Student: One lysine stands out at this site, meeting both an aspartate and a tyrosine of the starting binder. It belongs to the target, a histidine-containing phosphotransfer protein from Vitis vinifera.

Target sequence: MPSLFFWQGILDNQFGIVHSLKEYNSPFFLAEMIPMFSQNVQTILRDLTRTLEKEPVNYYDLEEYCIKLKGCTSSIGARRMALACVTLRQAVDNKNKDGCDSALNGMRHEYQNLQSSLDIILELERRIVSHQA

Starting minibinder, 83 residues: REELRRRADRVIDLYRRRGALNNAAALLLAIGFTLRSPALNFDFVYDFLKSQGLSPDGDPDAPPPSDEQIDAIREAALDAAER

Co-folded model of the target and the binder:
Amino acid sequence: MPSLFFWQGILDNQFGIVHSLKEYNSPFFLAEMIPMFSQNVQTILRDLTRTLEKEPVNYYDLEEYCIKLKGCTSSIGARRMALACVTLRQAVDNKNKDGCDSALNGMRHEYQNLQSSLDIILELERRIVSHQA
Amino acid sequence: REELRRRADRVIDLYRRRGALNNAAALLLAIGFTLRSPALNFDFVYDFLKSQGLSPDGDPDAPPPSDEQIDAIREAALDAAER
């Protein structure tokens, strides 16, 4: 199970609920779901980046993207990503562009950690399905 | 439609049993994955939950949806899955 990632704070109990959905789906559920989740996160991160590159910065658009990203990441139990959304939201509320850039860089780092963890989980799930076949 | 409703109801029951109905975005996304609906992306989830007065950001202090809001979530997911 993902206990190591839970103790590192990358995933929380919400991920356990999502994992339980395979009981109502297929043994390939996570392999289908995780890429769709990753695509959603990447799209929102791209939108955040593009918005911060504009002159002037539209902080109302940034606020909307922060809310979407927090909803997306909390839905899967990506705890550190959701916390990074709080940090970014604080910089957006203060209209602090340097703070936003810094928070977004931190968020990209947490996304890399999350993706590495999800890749490990997918590899372990693949081995389990392979041995049950 | 009836088979899709049964599958959606199983997800709703799981989230109810786990005490997770207060995260409405997680619930609607989970139904979307279960119904194999590409139309249930996060832009749709965000817009729909705002239209219902529900928090789209996974606020842990958010109250769970009412029974009427759960019905609306179920029907929206079913409608999206049939597109």
């Amino acid at each position: 199970m993902p206990s190591l990632f839970f103790w590192q704070g990358i995933l929380d109990n919400q991920f356990g609920i999502v994992h339980s959905l395979k009981e109502y789906n297929s043994p390939f559920f996570l392999a289908e779901m995780i890429p769709m989740f990753s695509q959603n996160v990447q799209t929102i991160l791209r939108d955040l980046t593009r918005t911060l590159e504009k002159e002037p910065v539209n902080y109302y658009d940034l606020e909307e993207y922060c809310i979407k990203l927090k909803g997306c990441t909390s839905s899967i139990g990506a705890r550190r990503m959701a916390l990074a959304c709080v940090t970014l939201r604080q910089a957006v509320d203060n209209k602090n562009k340097d703070g936003c850039d810094s928070a977004l860089n931190g968020m990209r780092h947490e996304y890399q950690n999350l993706q590495s963890s999800l890749d490990i989980i997918l590899e372990l799930e693949r081995r389990i399905v392979s041995h049950q076949a | 439609r009836e088979e899709l409703r049964r599958r959606a109801d199983r997800v709703i029951d799981l989230y109810r049993r786990r005490g997770a109905l207060n995260n409405a975005a997680a619930l609607l996304l989970a139904i979307g994955f279960t119904l194999r609906s590409p139309a249930l992306n996060f832009d749709f989830v965000y817009d729909f939950l705002k239209s219902q007065g529900l928090s789209p950001d996974g606020d842990p202090d958010a109250p769970p949806p009412s029974d009427e809001q759960i019905d609306a979530i179920r029907e929206a997911a079913l409608d999206a899955a049939e597109r």

How do they fit together?

Tutor: Every structure and binding effect here is computed, not measured. That lysine, target K68, forms a salt bridge with binder D43 and lies against binder Y46, both on helix 3. The binder's helix 1 runs along target I17, S20, L21 and Y24. On helix 2, binder F33 nestles against target F29, M33 and M36, and in the following loop binder R36 pairs with target E32.

Student: What does the first step, Y46F, do?

Tutor: Predicted binding is essentially unchanged, so the starting design remains the running best. Phenylalanine loses tyrosine's contact with target E64 but still rests on I67 and K68, suggesting that the hydroxyl is dispensable.

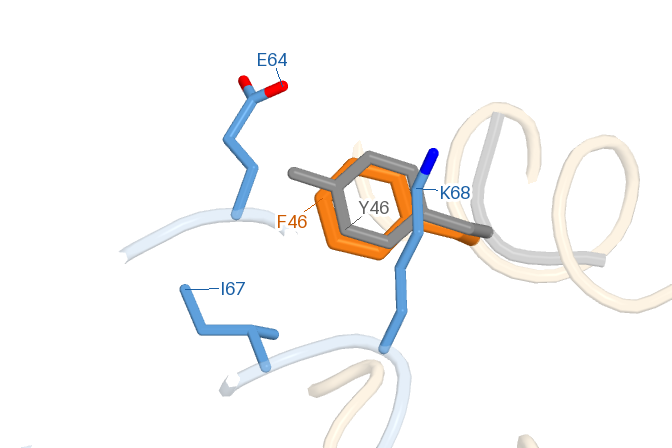
Y46F, with the old side chain in gray, the new one in orange, and target E64, I67 and K68 in blue. In every panel, a dashed line is a polar contact in that particular model; the discussion ignores those that don't recur across predictions.

Student: And P56V, in the loop after helix 3?

Tutor: It leaves predicted binding about the same and is not kept. Proline and valine both merely graze target I67 and G71.

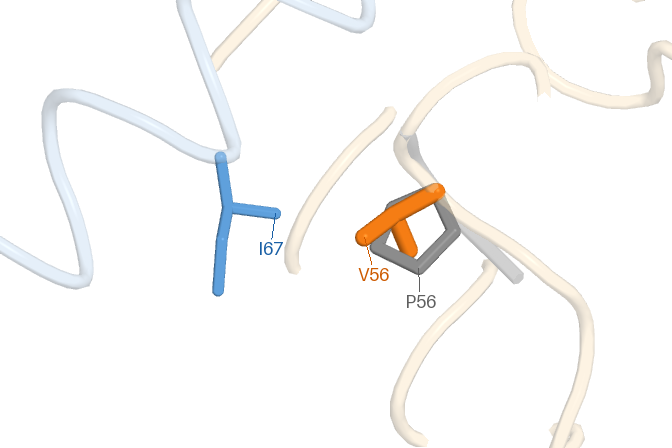
P56V beside target I67.

Student: What about A26L, on helix 2?

Tutor: Predicted binding is reduced. Alanine sits against target S75, and leucine reaches Q14 as well. A bulky hydrocarbon may fit poorly between these polar residues, despite the added contact.

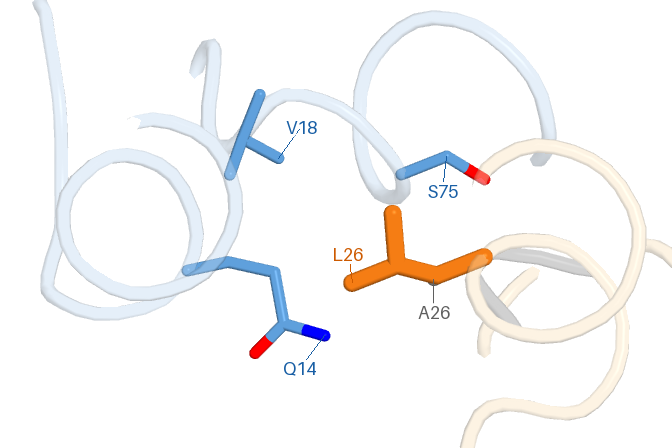
A26L with target Q14, V18 and S75.

Student: Suppose R7Q on helix 1 comes with Y46D?

Tutor: The pair is predicted to diminish binding greatly. Binder position 7 loses only a faint contact with target N25. Aspartate at 46 still touches target K68, but leaves I67 and puts a negative charge near E64. Repulsion and lost packing are likely causes, though neither mutation is isolated.

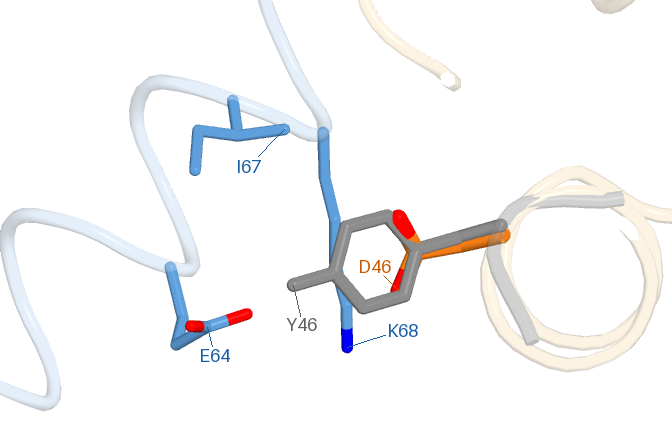
Y46D with target E64, I67 and K68.

Student: How does A26E fare?

Tutor: It is predicted to destabilize the complex severely. Glutamate keeps the contact with target S75, adds S74 and hydrogen-bonds to Q14, while binder D57 stops packing against target K70. Confining a large, charged group here may cost more than a hydrogen bond repays.

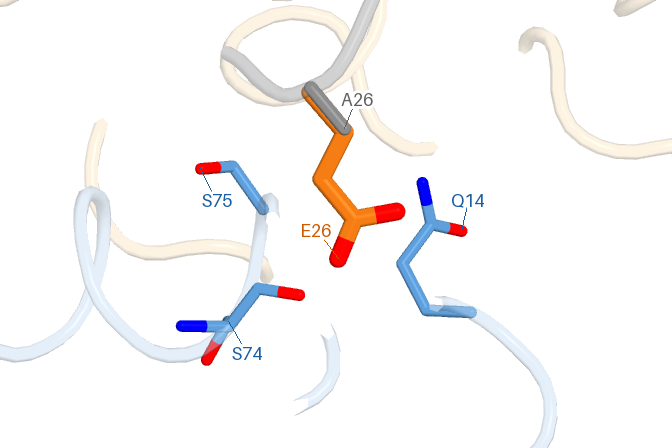
A26E among target Q14, S74 and S75.

Student: What happens with R18M on helix 1, plus A26H and F33V?

Tutor: Predicted binding is sharply reduced, and the binder's placement is too uncertain to describe new contacts. Methionine cannot reproduce arginine's hydrogen bond to target S20, histidine adds bulk near S75, and valine offers the target's hydrophobic patch less surface than phenylalanine. Any of these could contribute.

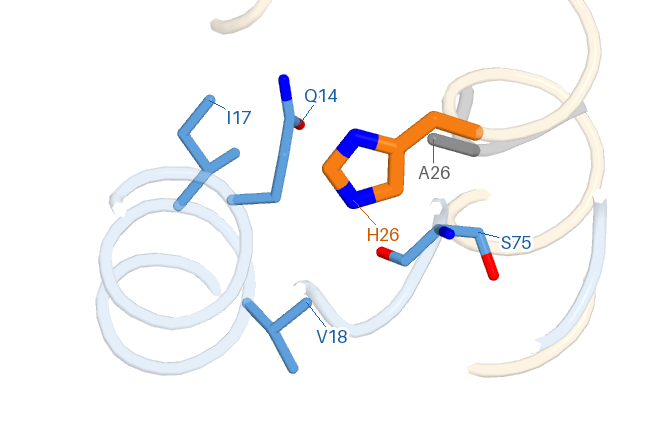
A26H with target Q14, I17, V18 and S75.

Student: And F42Y, on helix 3?

Tutor: Predicted binding is about level, so the starting design stays. Both rings touch target C72, and tyrosine also reaches N40, without evident benefit.

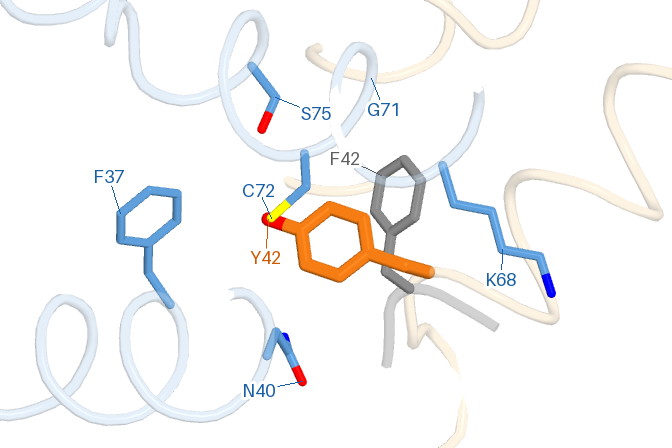
F42Y amid target residues including N40, K68 and C72.

Student: What does Y46Q do?

Tutor: This mutation is predicted to diminish binding. Glutamine retains target K68 but loses E64 and I67, and the backbone hydrogen bond between binder D57 and target K70 disappears. Since phenylalanine is tolerated, the ring seems to matter, probably as a broad surface for the isoleucine and the lysine's carbon chain.

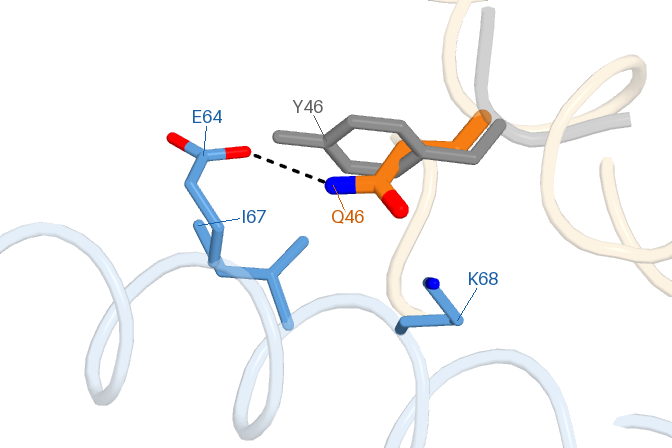
Y46Q beside target E64, I67 and K68.

Student: Next come E2R on helix 1, D43N, and E82D on helix 4. What is the result?

Tutor: Predicted binding is improved, and all three mutations enter the running best. Binder N43 hydrogen-bonds to target K68 in place of the salt bridge, while positions 2 and 82 have no lasting target contact before or after. The binder also becomes less negative, which might suit the target's nearby glutamates, but no single mutation can take the credit.

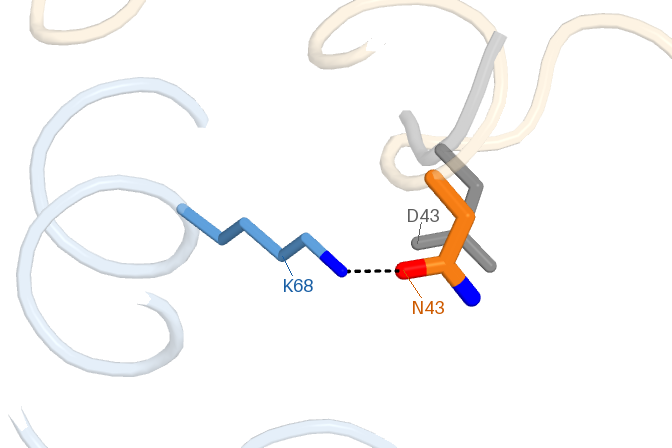
D43N beside target K68.

Student: On that background, what about R36G, Y46F and the helix 3 mutation L49A?

Tutor: Together they are predicted to destabilize the complex greatly. Glycine removes the salt bridge to target E32, phenylalanine loses E64, and binder position 49 stays off the target. Some contacts form elsewhere, but binder L14 and R17 both let go of target Y24. Y46F is tolerated alone, so suspicion falls on the lost bridge, a looser loop or weaker packing within the binder.

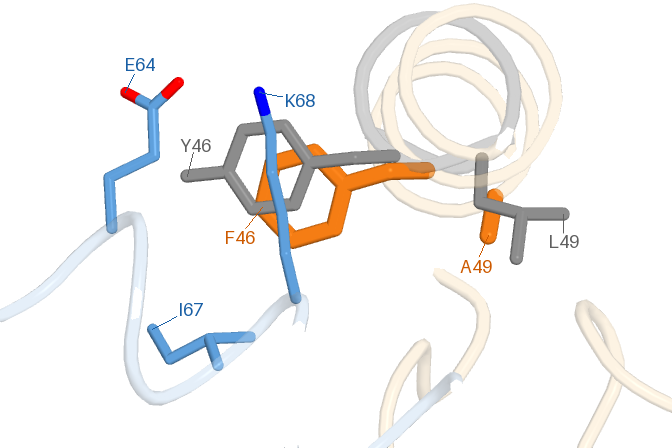
Y46F and L49A with target E64, I67 and K68.

Student: And L14A on helix 1, with R36K and Y46N?

Tutor: Again, predicted binding is greatly reduced. Leucine lies against target S20, L21 and Y24, whereas alanine only brushes Y24. Asparagine hydrogen-bonds to target E64 but abandons I67, and lysine preserves the bridge to E32. Lost hydrophobic surface at binder positions 14 and 46 is a plausible explanation.

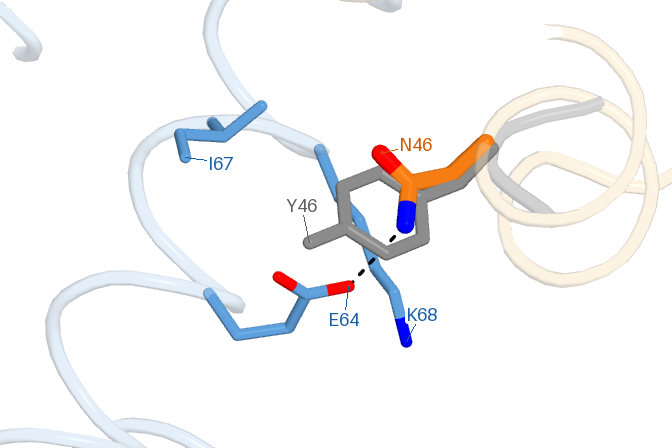
Y46N with target E64, I67 and K68.

Student: How about A30I on helix 2, with F42L?

Tutor: Predicted binding is roughly unchanged, and neither is kept. Isoleucine reaches target V18, while leucine holds K68 and C72 and trades N40 and G71 for I44. Some of helix 1's contacts with target S20, L21 and Y24 lapse, so gains and losses may cancel.

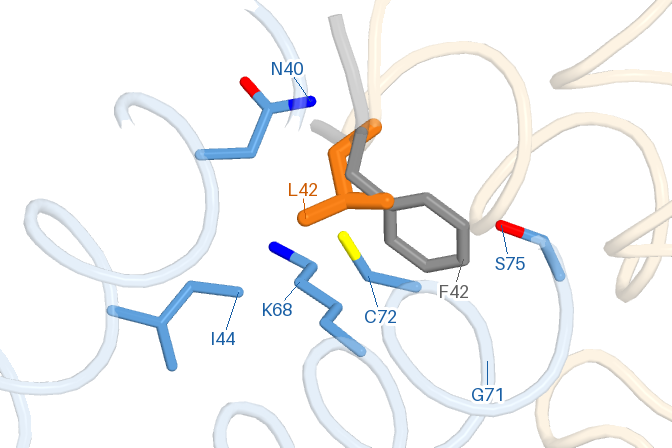
F42L amid target residues including I44, K68 and C72.

Student: What comes of R18Q with D79A, on helix 4?

Tutor: There is no clear change in predicted binding, so the running best stands. Glutamine stays against target I17 without arginine's hydrogen bond to S20, which therefore looks expendable. Binder position 79 has no persistent target contact either way.

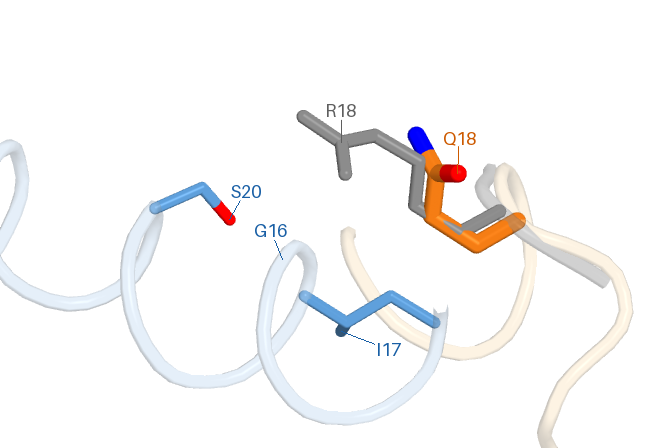
R18Q near target G16, I17 and S20.

Student: And the loop mutations R36L and G58S?

Tutor: They are predicted to diminish binding. Leucine touches target E32 but cannot pair with its charge. Serine, like glycine, only skims target K70, G71 and S74, and now S75 too. The missing salt bridge is a likely cause, though the loop may also need glycine's backbone freedom.

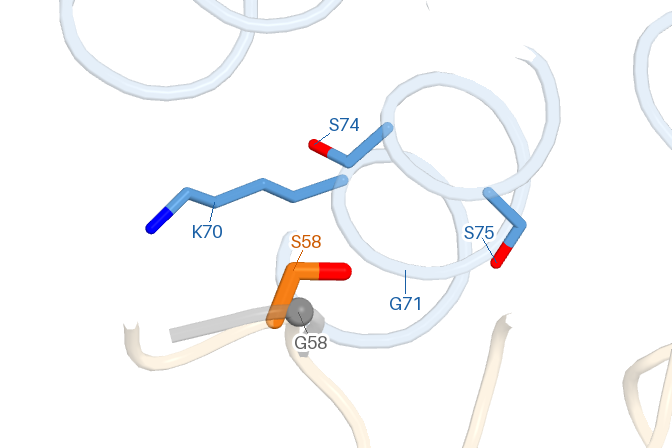
G58S near target K70, G71, S74 and S75.

Student: What if L14S accompanies Y46F?

Tutor: Predicted binding is reduced. Phenylalanine keeps tyrosine's partners this time, but serine gives up target S20 and L21 and scarcely reaches Y24. Given that Y46F alone is neutral in the starting design, losing the leucine is probably responsible.

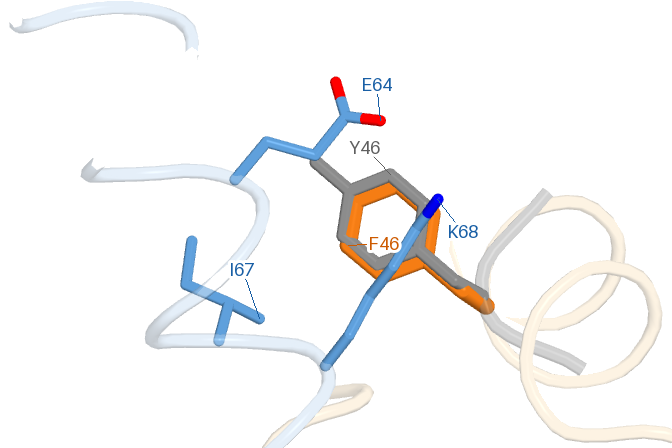
Y46F against target E64, I67 and K68.

Student: And G58F by itself?

Tutor: It is predicted to destabilize the complex. The ring finds no real packing, only glancing off target K70. Neighbouring binder D57 now leans on that lysine but loses its backbone hydrogen bond to it, hinting that replacing glycine distorts the loop.

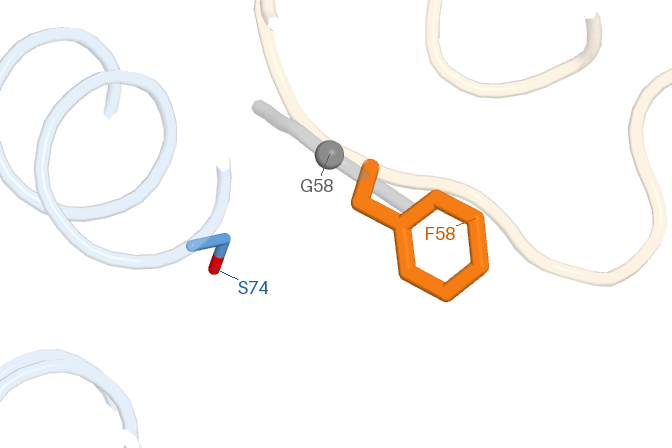
G58F near target S74.

Student: What do A30S and S37P, in the loop after helix 2, do together?

Tutor: They are predicted to boost binding, and both join the running best. Alanine grazes target L21, and its replacement also grazes V18. At binder position 37, a faint contact with target M36 extends to E32. Such light contacts don't explain the gain. Proline may stiffen the loop, but its effect is not isolated.

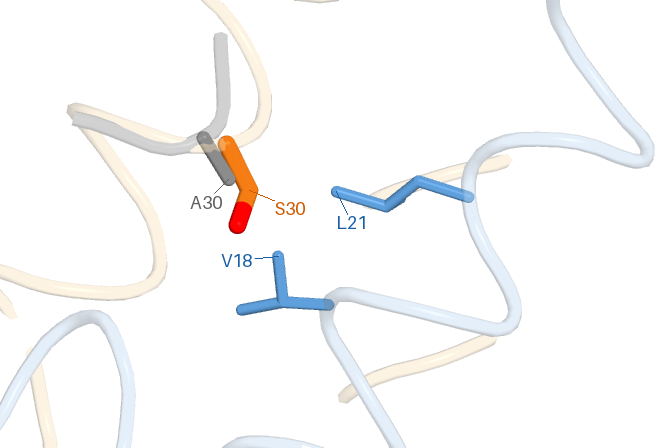
A30S near target V18 and L21.

Student: From there, how does L29Y on helix 2 fare?

Tutor: It is predicted to stabilize the complex and is carried forward. Leucine hardly reaches target S75, whereas tyrosine settles against both C72 and S75, apparently filling spare room with its longer side chain. Nearby, binder F33 gains target I76 and binder F42 gains target T43, although some contacts go, including the hydrogen bond from binder T34 to target N25.

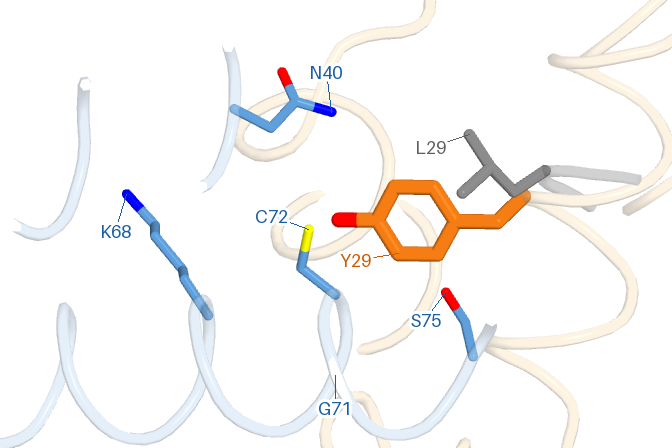
L29Y amid target residues including G71, C72 and S75.

Student: What about R18L, R36K and F42M together?

Tutor: Predicted binding is reduced. Leucine keeps target I17, and lysine keeps the bridge to E32. Methionine gains target C72 but loses T43 and K68, and binder D57 loses its salt bridge to target K70. Those losses may matter, but the three mutations cannot be separated.

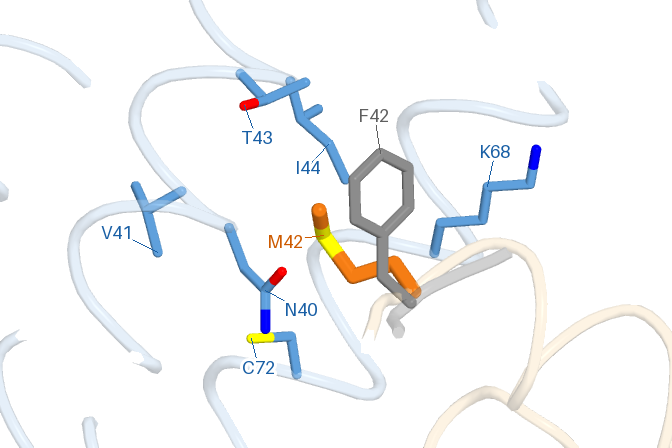
F42M amid target residues including N40, T43, I44, K68 and C72.

Student: Which design comes out best overall?

Tutor: The one carrying E2R, L29Y, A30S, S37P, D43N and E82D. Its predicted binding is greatly improved over the start, and its interface is modelled with confidence.

Final sequence: RRELRRRADRVIDLYRRRGALNNAAALLYSIGFTLRPPALNFNFVYDFLKSQGLSPDGDPDAPPPSDEQIDAIREAALDAADR

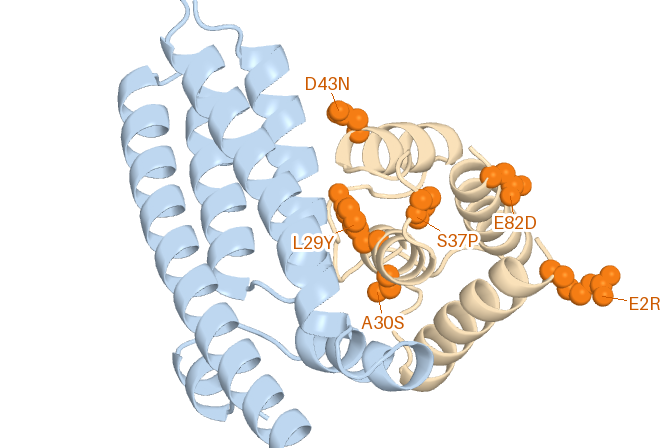
The final complex, with the target in pale blue, the binder in pale orange and side chains that differ from the start as orange spheres.

Student: So what does this target want from a binder?

Tutor: The predictions favor broad hydrophobic and aromatic packing against its helices. That means a ring at binder position 46 over target I67 and K68, tyrosine at 29 against target C72 and S75, and probably leucine at 14 beside target L21 and Y24. Binder F33 covers target F29, M33, M36 and I76, though no step tests it alone. Position 42 accepts phenylalanine or tyrosine, and perhaps leucine.

Around that core, they appear to favor a positive residue at binder position 36 facing target E32, and a loop with G58 that preserves D57's backbone hydrogen bond to target K70. A neutral asparagine at 43 is enough to partner target K68. Like S30 and P37, it is supported only in combination with other mutations.

They argue against bulk or charge at binder position 26, where alanine does best, against replacing the ring at 46 with an amide or an acid, and probably against shrinking L14. Added contacts alone are no guide: both A26E and L29Y make them, with opposite effects on predicted binding.